The target is the biotin carboxyl carrier protein subunit of acetyl-CoA carboxylase from Bradyrhizobium.

Target sequence: MLMVETRIVAELSGRIISLSVGVGDKVGEGQEVAVVEAMKMEIPLASPVSGVVVGVFCQPDEMVSEGAPILSIKFASEEGSHDA

Starting antibody Fv, numbered sequentially along each chain: VH: EVQLQESGPSLVKPSQTLSLTCSVTGDSKSSGVLSWIRKFPGNKLEYMGYILVEDMTFYHPSLKSRISITRDTSKNQHYLQLSSVTTEDTATYYCANIDGIYWGEGTLVTVSA VL: DIVLTQSPATLSVTPGDSVSLSCRASQSIYDYLHWYQQKSHESPRLLIKYASFLMSGIPSRFSGSGSGTDFTLSINSVETEDFGMYFCQQGRVDPWTFGGGTKLEIK

A model of the two together, with the target as the first chain:
Amino acid sequence: MLMVETRIVAELSGRIISLSVGVGDKVGEGQEVAVVEAMKMEIPLASPVSGVVVGVFCQPDEMVSEGAPILSIKFASEEGSHDA
Amino acid sequence: EVQLQESGPSLVKPSQTLSLTCSVTGDSKSSGVLSWIRKFPGNKLEYMGYILVEDMTFYHPSLKSRISITRDTSKNQHYLQLSSVTTEDTATYYCANIDGIYWGEGTLVTVSA
Amino acid sequence: DIVLTQSPATLSVTPGDSVSLSCRASQSIYDYLHWYQQKSHESPRLLIKYASFLMSGIPSRFSGSGSGTDFTLSINSVETEDFGMYFCQQGRVDPWTFGGGTKLEIK
Repeated sequence: MLMVETRIVAELSGRIISLSVGVGDKVGEGQEVAVVEAMKMEIPLASPVSGVVVGVFCQPDEMVSEGAPILSIKFASEEGSHDA
Repeated sequence: EVQLQESGPSLVKPSQTLSLTCSVTGDSKSSGVLSWIRKFPGNKLEYMGYILVEDMTFYHPSLKSRISITRDTSKNQHYLQLSSVTTEDTATYYCANIDGIYWGEGTLVTVSA
Repeated sequence: DIVLTQSPATLSVTPGDSVSLSCRASQSIYDYLHWYQQKSHESPRLLIKYASFLMSGIPSRFSGSGSGTDFTLSINSVETEDFGMYFCQQGRVDPWTFGGGTKLEIK
């Protein structure tokens, strides 16, 4: 097993409504970790893996651009995963 | 804000164990997730390893037989132990948050007879 | 281990010049390449994460680009406080590794 990092990014420019996790927290695959408001919709973001949060790059109420990193997760993988 | 400070002896003899402490103040969540990095003479940097929640650790493969990274969450302290040191372990040792945003000031450890 | 090769090893410039520093990885690390600055007697300072994401508090004259194996740190109009060492670091897989550094010095 290799320890690898994956990243959750803003799919669209928007405003961070909430962050449910911080650096050091364990997360499960499919666990909601953030909510972003874009185009008047609240879009939940979920972890694609089970792992540990190793970076948080935004705060609630912050505007983020499309592609901006929101948080990163370190996990064990047989082969590396690519974040979206 | 998070502040990190390394402490420990500045001189260690070959074959002994190098022991360092990283004291963390500020954000309590990040105090449990730290890495250790060293800078050799000649400006080479090496990630030595890190510790995550529930004491999950990763060690650089070249160090795995000699390194231990631990913590005491009640004291907000992290510890590095490196056994069987040689002069090639002479370096400035840093602790840093796992994301690389906050670094300690670094402490020079010299291994010499 | 993923080897990061930085070039040039030393770059001598006059304040006001614009410069580019290269970092090349031995295998694809996608965009998991980060840039640090380290001045004499200071700790490393994170400038850029994920090849191009400029960290808060870092002057906009710094920018990064690249993906896969080839990465560039650019400094538009170098200022006197920019002289020092620059390191790239990959964060894709363990062990995380650093490049050998580029020294930016005054001509």

Every structure and every effect on binding here is a computed prediction, not a measurement.

## Mutant 1: CDR-H2 and CDR-L1

VH Val53 rests against target Gly24, Lys26 and Val52, while VL Tyr32 hydrogen-bonds to target Glu5, Arg7 and Asp83. Does VH Val53Tyr/VL Tyr32Asp improve predicted binding?

No, it is predicted to bind worse than the starting baseline, with no reliable pose. Tyrosine may crowd the valine's site, or aspartate may repel the target's acidic residues.

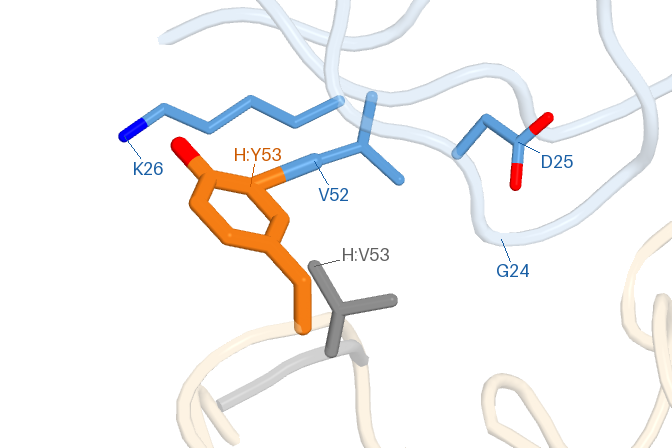
VH Val53Tyr near target Gly24, Asp25, Lys26 and Val52, with the old side chain gray, the new orange and the target blue. Here and below, any dashes link polar atoms that lie close in one sampled model; the text follows the consensus of the predictions, so the two can differ.

## Mutant 2: CDR-L2

VL Phe53 lies against target Pro69. True or false: the model favors VL Phe53Ser over the baseline.

False; predicted binding falls, and the pose becomes uncertain. Aromatic rings stack well on proline, and serine probably cannot replace that surface.

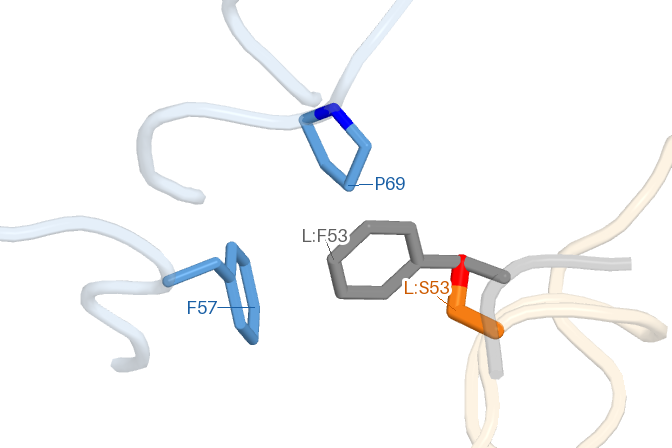
VL Phe53Ser with target Phe57 and Pro69.

## Mutant 3: CDR-L2 and CDR-L3

VL Tyr50 hydrogen-bonds to target Glu5 and Ser72 and touches Arg7, Phe57 and Pro69. VL Asp94 pairs backbones with target Met3 and forms a salt bridge with Lys74. Does VL Tyr50Phe/Asp94Asn weaken or strengthen the predicted association?

It weakens it greatly, leaving no trustworthy pose. Both substitutions preserve shape, so the missing hydroxyl, the missing charge or both probably matter.

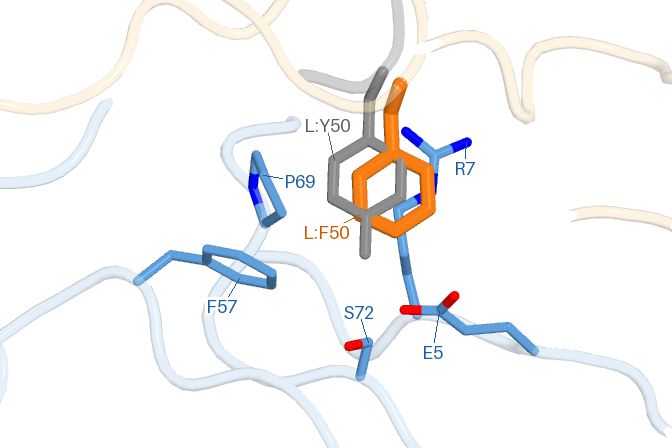
VL Tyr50Phe with target Glu5, Arg7, Phe57, Pro69 and Ser72.

## Mutant 4: CDR-L2 and CDR-L3

VL Tyr50Phe/Asp94Met alters the same partners of target Glu5 and Lys74. On predicted binding, keep or toss?

Toss; it is computed to be far worse, again without a dependable pose. Neither neutral replacement for VL Asp94 works alongside VL Phe50, but we cannot tell which position is responsible.

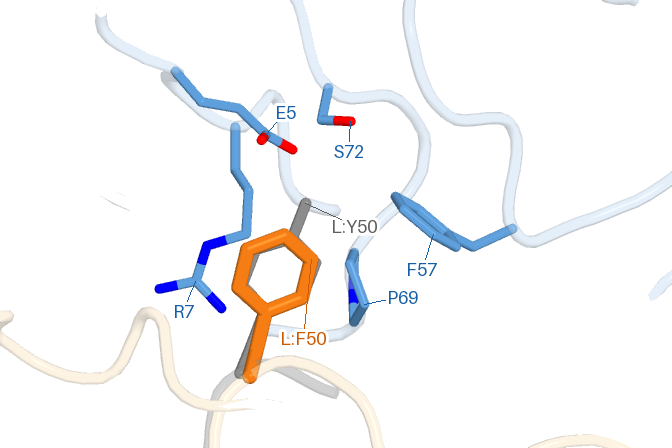
VL Tyr50Phe beside target Glu5, Arg7, Phe57, Pro69 and Ser72.

## Mutant 5: CDR-L3

VL Trp96 presses against target Lys74. Would VL Trp96Ser be expected to bind better or worse than the baseline?

Far better, in the model, and it becomes the baseline. Serine makes no consistent target contact, so no new bond explains the gain. Perhaps the bulky ring was crowding target Lys74, which also pairs with VL Asp94.

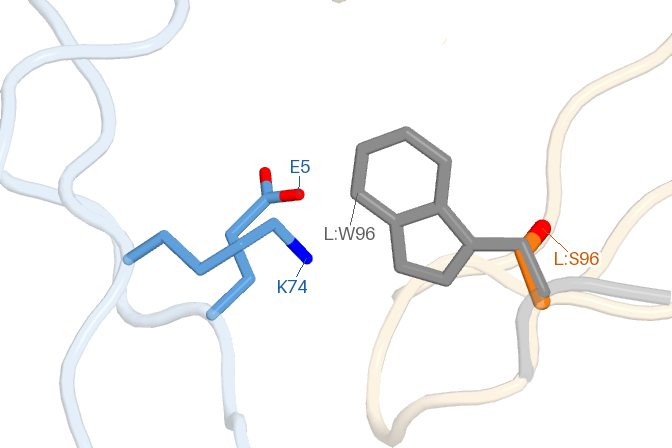
VL Trp96Ser with target Glu5 and Lys74.

## Mutant 6: CDR-H3

VH Asp99 only grazes target Val23, Val54 and Gly55. True or false: VH Asp99Phe makes a weaker predicted binder.

True, predicted binding weakens. The ring meets target Gly55 and Phe57, but VL Lys49 loses Phe57 and VL Tyr50 loses its bond to Ser72. The phenylalanine may simply displace a useful neighbor.

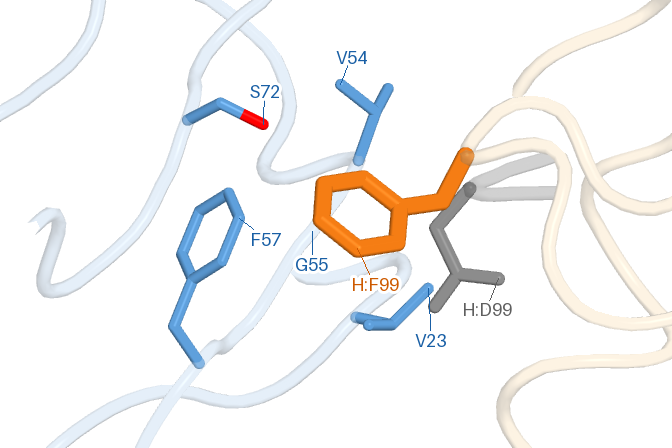
VH Asp99Phe with target Val23, Val54, Gly55, Phe57 and Ser72.

## Mutant 7: CDR-H2 and CDR-L1

VH Tyr50 leans on target Lys74, and VL Asp31 forms a salt bridge with target Arg7. Does VH Tyr50Lys/VL Asp31Asn raise predicted binding?

No, it drops sharply, and the model cannot place the antibody with confidence. One substitution puts a positive charge near a target lysine and the other removes an arginine's partner; either could be costly.

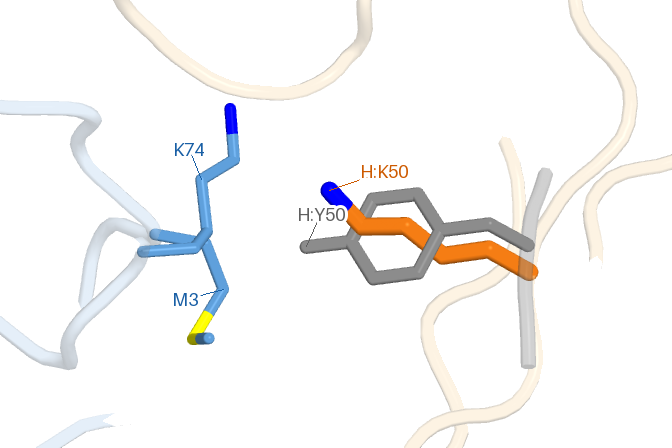
VH Tyr50Lys with target Met3 and Lys74.

## Mutant 8: CDR-H2 and CDR-H3

VH Val53 touches target Gly24, Lys26 and Val52, and VH Ile98 touches target Val54. True or false: VH Val53Pro/Ile98Met should favor binding.

True; predicted binding improves, and both substitutions join the baseline. Proline keeps target Gly24 and Val52, and methionine keeps Val54. VH Asp99 now settles against target Gly55 and Phe57, although VL Tyr50 gives up its bond to Ser72. Proline may stiffen its loop, or flexible methionine may fit better; their contributions are not separated.

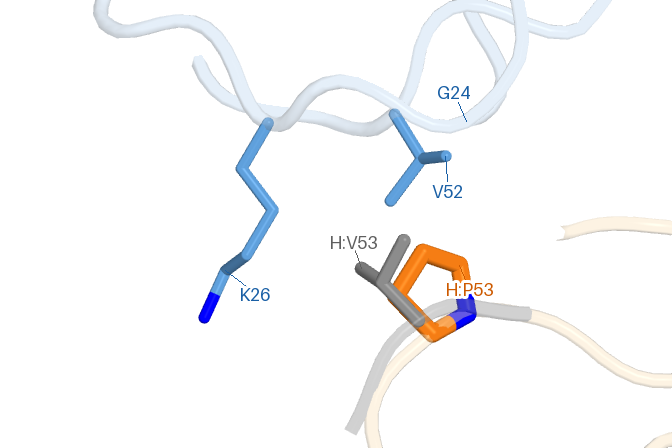
VH Val53Pro with target Gly24, Lys26 and Val52.

## Mutant 9: CDR-H1 and CDR-H2

VH Val33 brushes target Val23, Gly24 and Val52, while VH Glu54 forms a salt bridge with target Lys26. Does VH Val33His/Glu54Lys weaken or strengthen the modelled association?

It weakens it substantially. Histidine reaches target Val23, but lysine only skims Gly24 and Asp25, and VH Leu52 and Pro53 both lose target Val52. Reversing the charge opposite target Lys26 is a plausible cause, though the bulkier histidine may contribute.

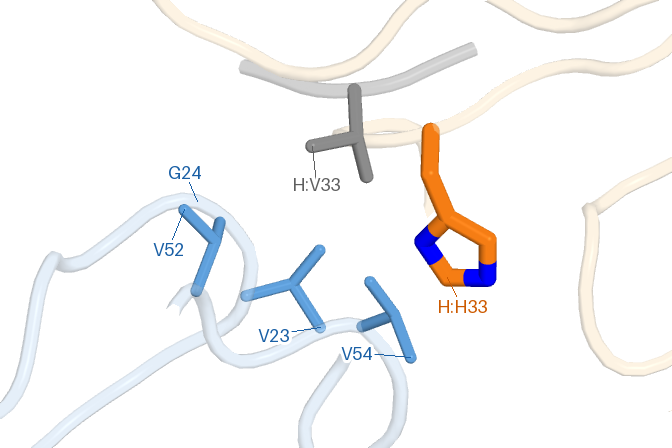
VH Val33His with target Val23, Gly24, Val52 and Val54.

## Mutant 10: CDR-H3 and CDR-L3

VH Met98 contacts target Val54. VL Arg92 contacts target Val4 and hydrogen-bonds to the Glu5 backbone. Going by the prediction, do we keep or toss VH Met98Leu/VL Arg92Asp?

Either; computed binding is about the same, and the baseline stays. Leucine still covers target Val54. Aspartate trades the arginine's contacts for a hydrogen bond to target His82, which VL Tyr32 also picks up. The gains may offset the losses.

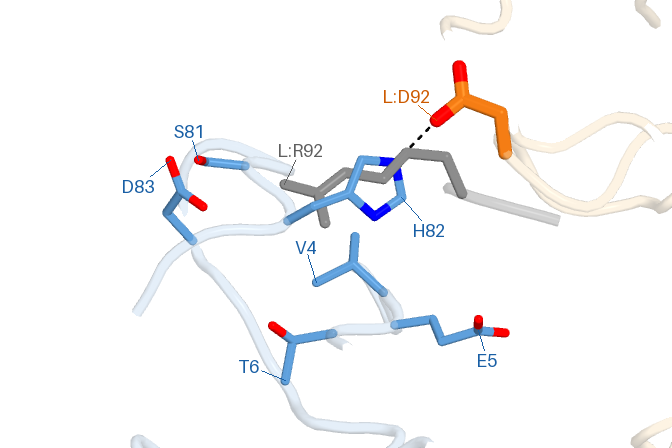
VL Arg92Asp with target Val4, Glu5, Thr6, Ser81, His82 and Asp83.

## Mutant 11: CDR-H2

VH Tyr50 sits against target Lys74, and VH Leu52 against target Val52. Would VH Tyr50Phe/Leu52Phe be predicted to bind better or worse?

Worse than the baseline, by prediction. VH Phe50 retains target Lys74, and VH Phe52 spreads across Met3, Val52, Val54 and Lys74. Yet VL Tyr32 loses target Thr6 and Arg7, and VL Arg92 loses Val4. Extra bulk may shift the light chain's seating, though the lost hydroxyl could also matter.

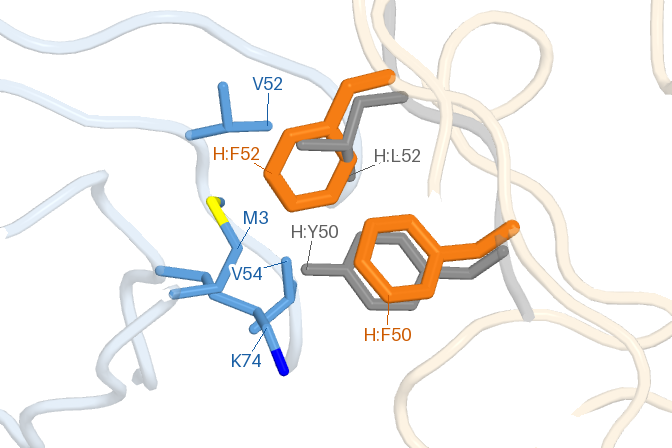
VH Tyr50Phe/Leu52Phe with target Met3, Val52, Val54 and Lys74.

## Mutant 12: CDR-L1

VL Tyr32 now lies along target Glu5 and Thr6 and hydrogen-bonds to the Arg7 backbone. True or false: VL Tyr32Ile weakens computed binding.

True, it is computed to be weaker. Isoleucine keeps only target Glu5, and VL Arg92 loses Val4. Tyrosine's reach and hydroxyl probably suit this strand, since both isoleucine and the earlier aspartate lack them.

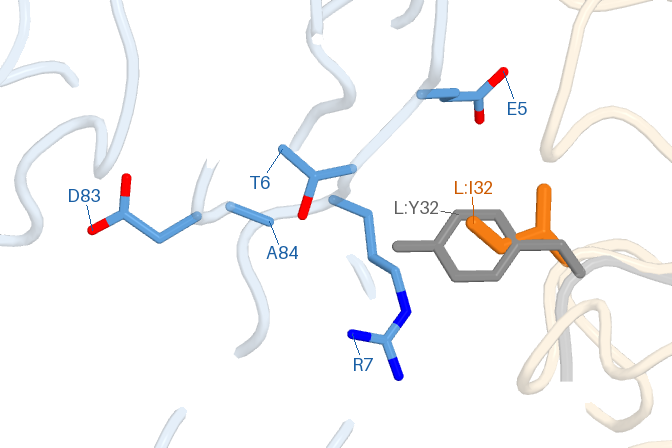
VL Tyr32Ile with target Glu5, Thr6, Arg7, Asp83 and Ala84.

## Mutant 13: CDR-H2 and CDR-L2

VH Glu54 pairs with target Lys26, and VL Phe53 covers target Pro69. Does VH Glu54Asp/VL Phe53Gln improve binding in the model?

No, modelled binding declines. The salt bridge and the proline contact both survive, though VH Asp99 loses target Phe57. Given the serine result, losing the aromatic ring is a reasonable suspect, but the shorter acid cannot be cleared.

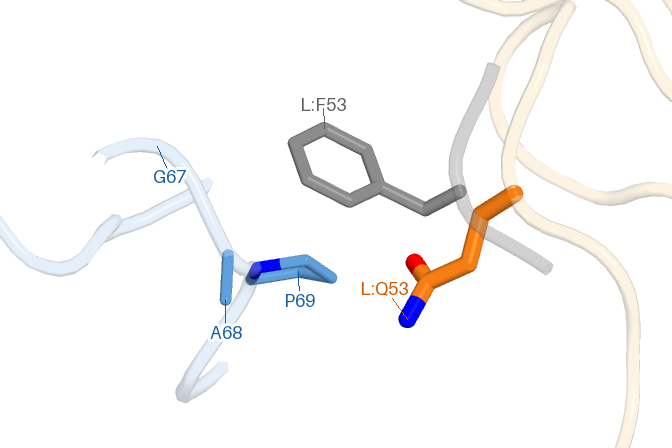
VL Phe53Gln with target Gly67, Ala68 and Pro69.

## Mutant 14: CDR-L3

VL Val93 nestles against target Leu2. True or false: VL Val93Ser is expected to favor binding.

False; it is predicted to disfavor it. Serine makes only glancing contact with target Met3 and Val4, and VL Arg92 loses Val4. This nonpolar stretch probably prefers valine's branched hydrocarbon to a small hydroxyl.

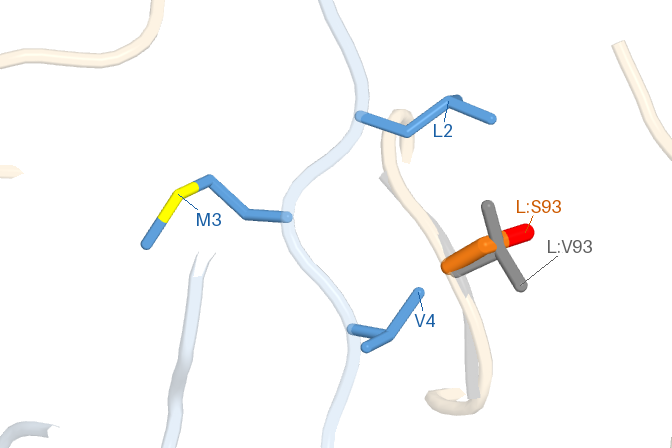
VL Val93Ser with target Leu2, Met3 and Val4.

## Mutant 15: CDR-H1 and the VL framework

VH Gly32 has no regular target contact, and VL Lys49 touches target Phe57. Does VH Gly32Ser/VL Lys49Arg weaken or strengthen the predicted association?

It strengthens it, and both substitutions enter the baseline. Serine hydrogen-bonds to the target Val23 backbone, as VH Lys29 now does too, and arginine retains Phe57. VH Tyr50 and Asp99 lose their target packing. A better-anchored CDR-H1 may explain the gain, as may arginine's flat, charged group against the aromatic ring.

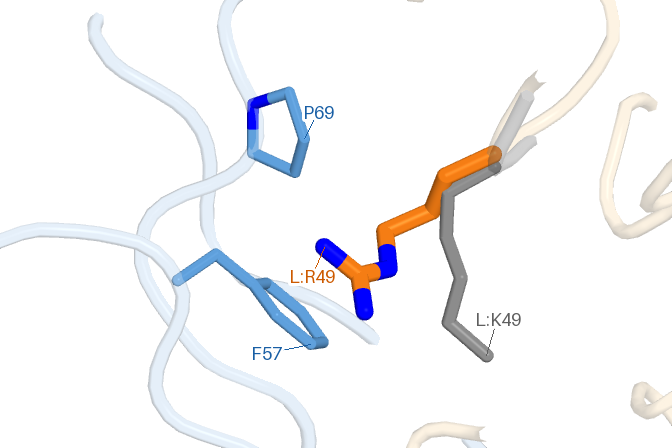
VL Lys49Arg with target Phe57 and Pro69.

## Mutant 16: CDR-L3

VL Arg92 holds target Val4 and the Glu5 backbone, beside VL Val93 on target Leu2. By predicted binding, is VL Arg92His/Val93Met one to keep or toss?

Toss; predicted binding is much worse. Neither new residue keeps a lasting target contact, and VH Lys29 and Leu52 lose contacts too. The loop probably slips off the target strand. Since the mutant with VL Asp92 held up, lost positive charge alone is an unlikely explanation.

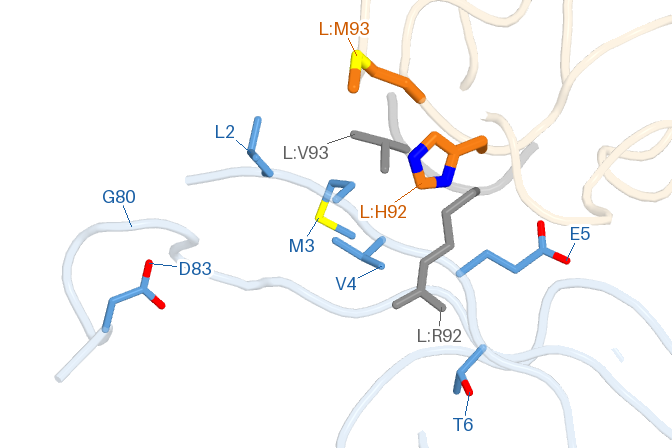
VL Arg92His/Val93Met with target Leu2, Met3, Val4, Glu5, Thr6, Gly80 and Asp83.

## What the predictions favor

The best design is mutant 15, carrying VH Gly32Ser/Val53Pro/Ile98Met and VL Lys49Arg/Trp96Ser. It is predicted to bind far better than the start, with a confidently modelled interface.

Final sequence: VH: EVQLQESGPSLVKPSQTLSLTCSVTGDSKSSSVLSWIRKFPGNKLEYMGYILPEDMTFYHPSLKSRISITRDTSKNQHYLQLSSVTTEDTATYYCANMDGIYWGEGTLVTVSA VL: DIVLTQSPATLSVTPGDSVSLSCRASQSIYDYLHWYQQKSHESPRLLIRYASFLMSGIPSRFSGSGSGTDFTLSINSVETEDFGMYFCQQGRVDPSTFGGGTKLEIK

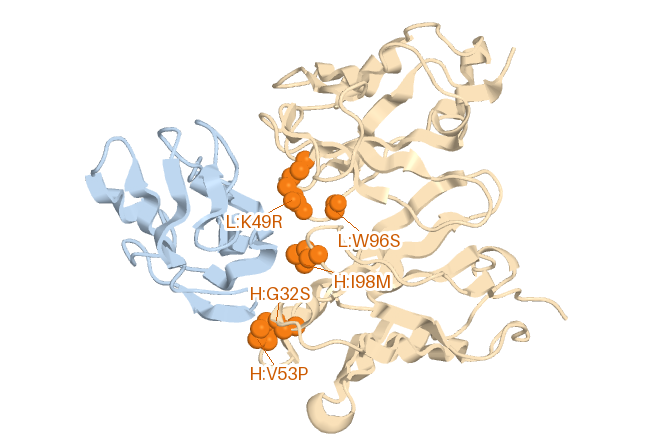
The final complex, with the target pale blue, the binder pale orange and the substituted side chains as orange spheres.

Along the target's Leu2 to Arg7 strand, the predictions favor backbone pairing from VL Arg92 and Asp94, valine at VL 93, and tyrosines at VL 32 and 50 for both packing and hydrogen bonds. They favor a small residue at VL 96, the one isolated gain, and an aromatic ring at VL 53 over target Pro69, with VL Arg49 on Phe57.

On the heavy chain, the best design places moderately sized nonpolar residues, VH Val33, Leu52, Pro53 and Met98, against target Val23, Gly24, Val52 and Val54. VH Lys29 and Ser32 bond to the target Val23 backbone.

Opposite charges complete the interface: VL Asp31 with target Arg7, VL Asp94 with Lys74, VH Glu54 with Lys26, and VH Lys29 with Asp25. The predictions discourage removing those acids or adding aromatic bulk at VH 33, 52, 53 and 99, although only VH 99 among these was tested alone.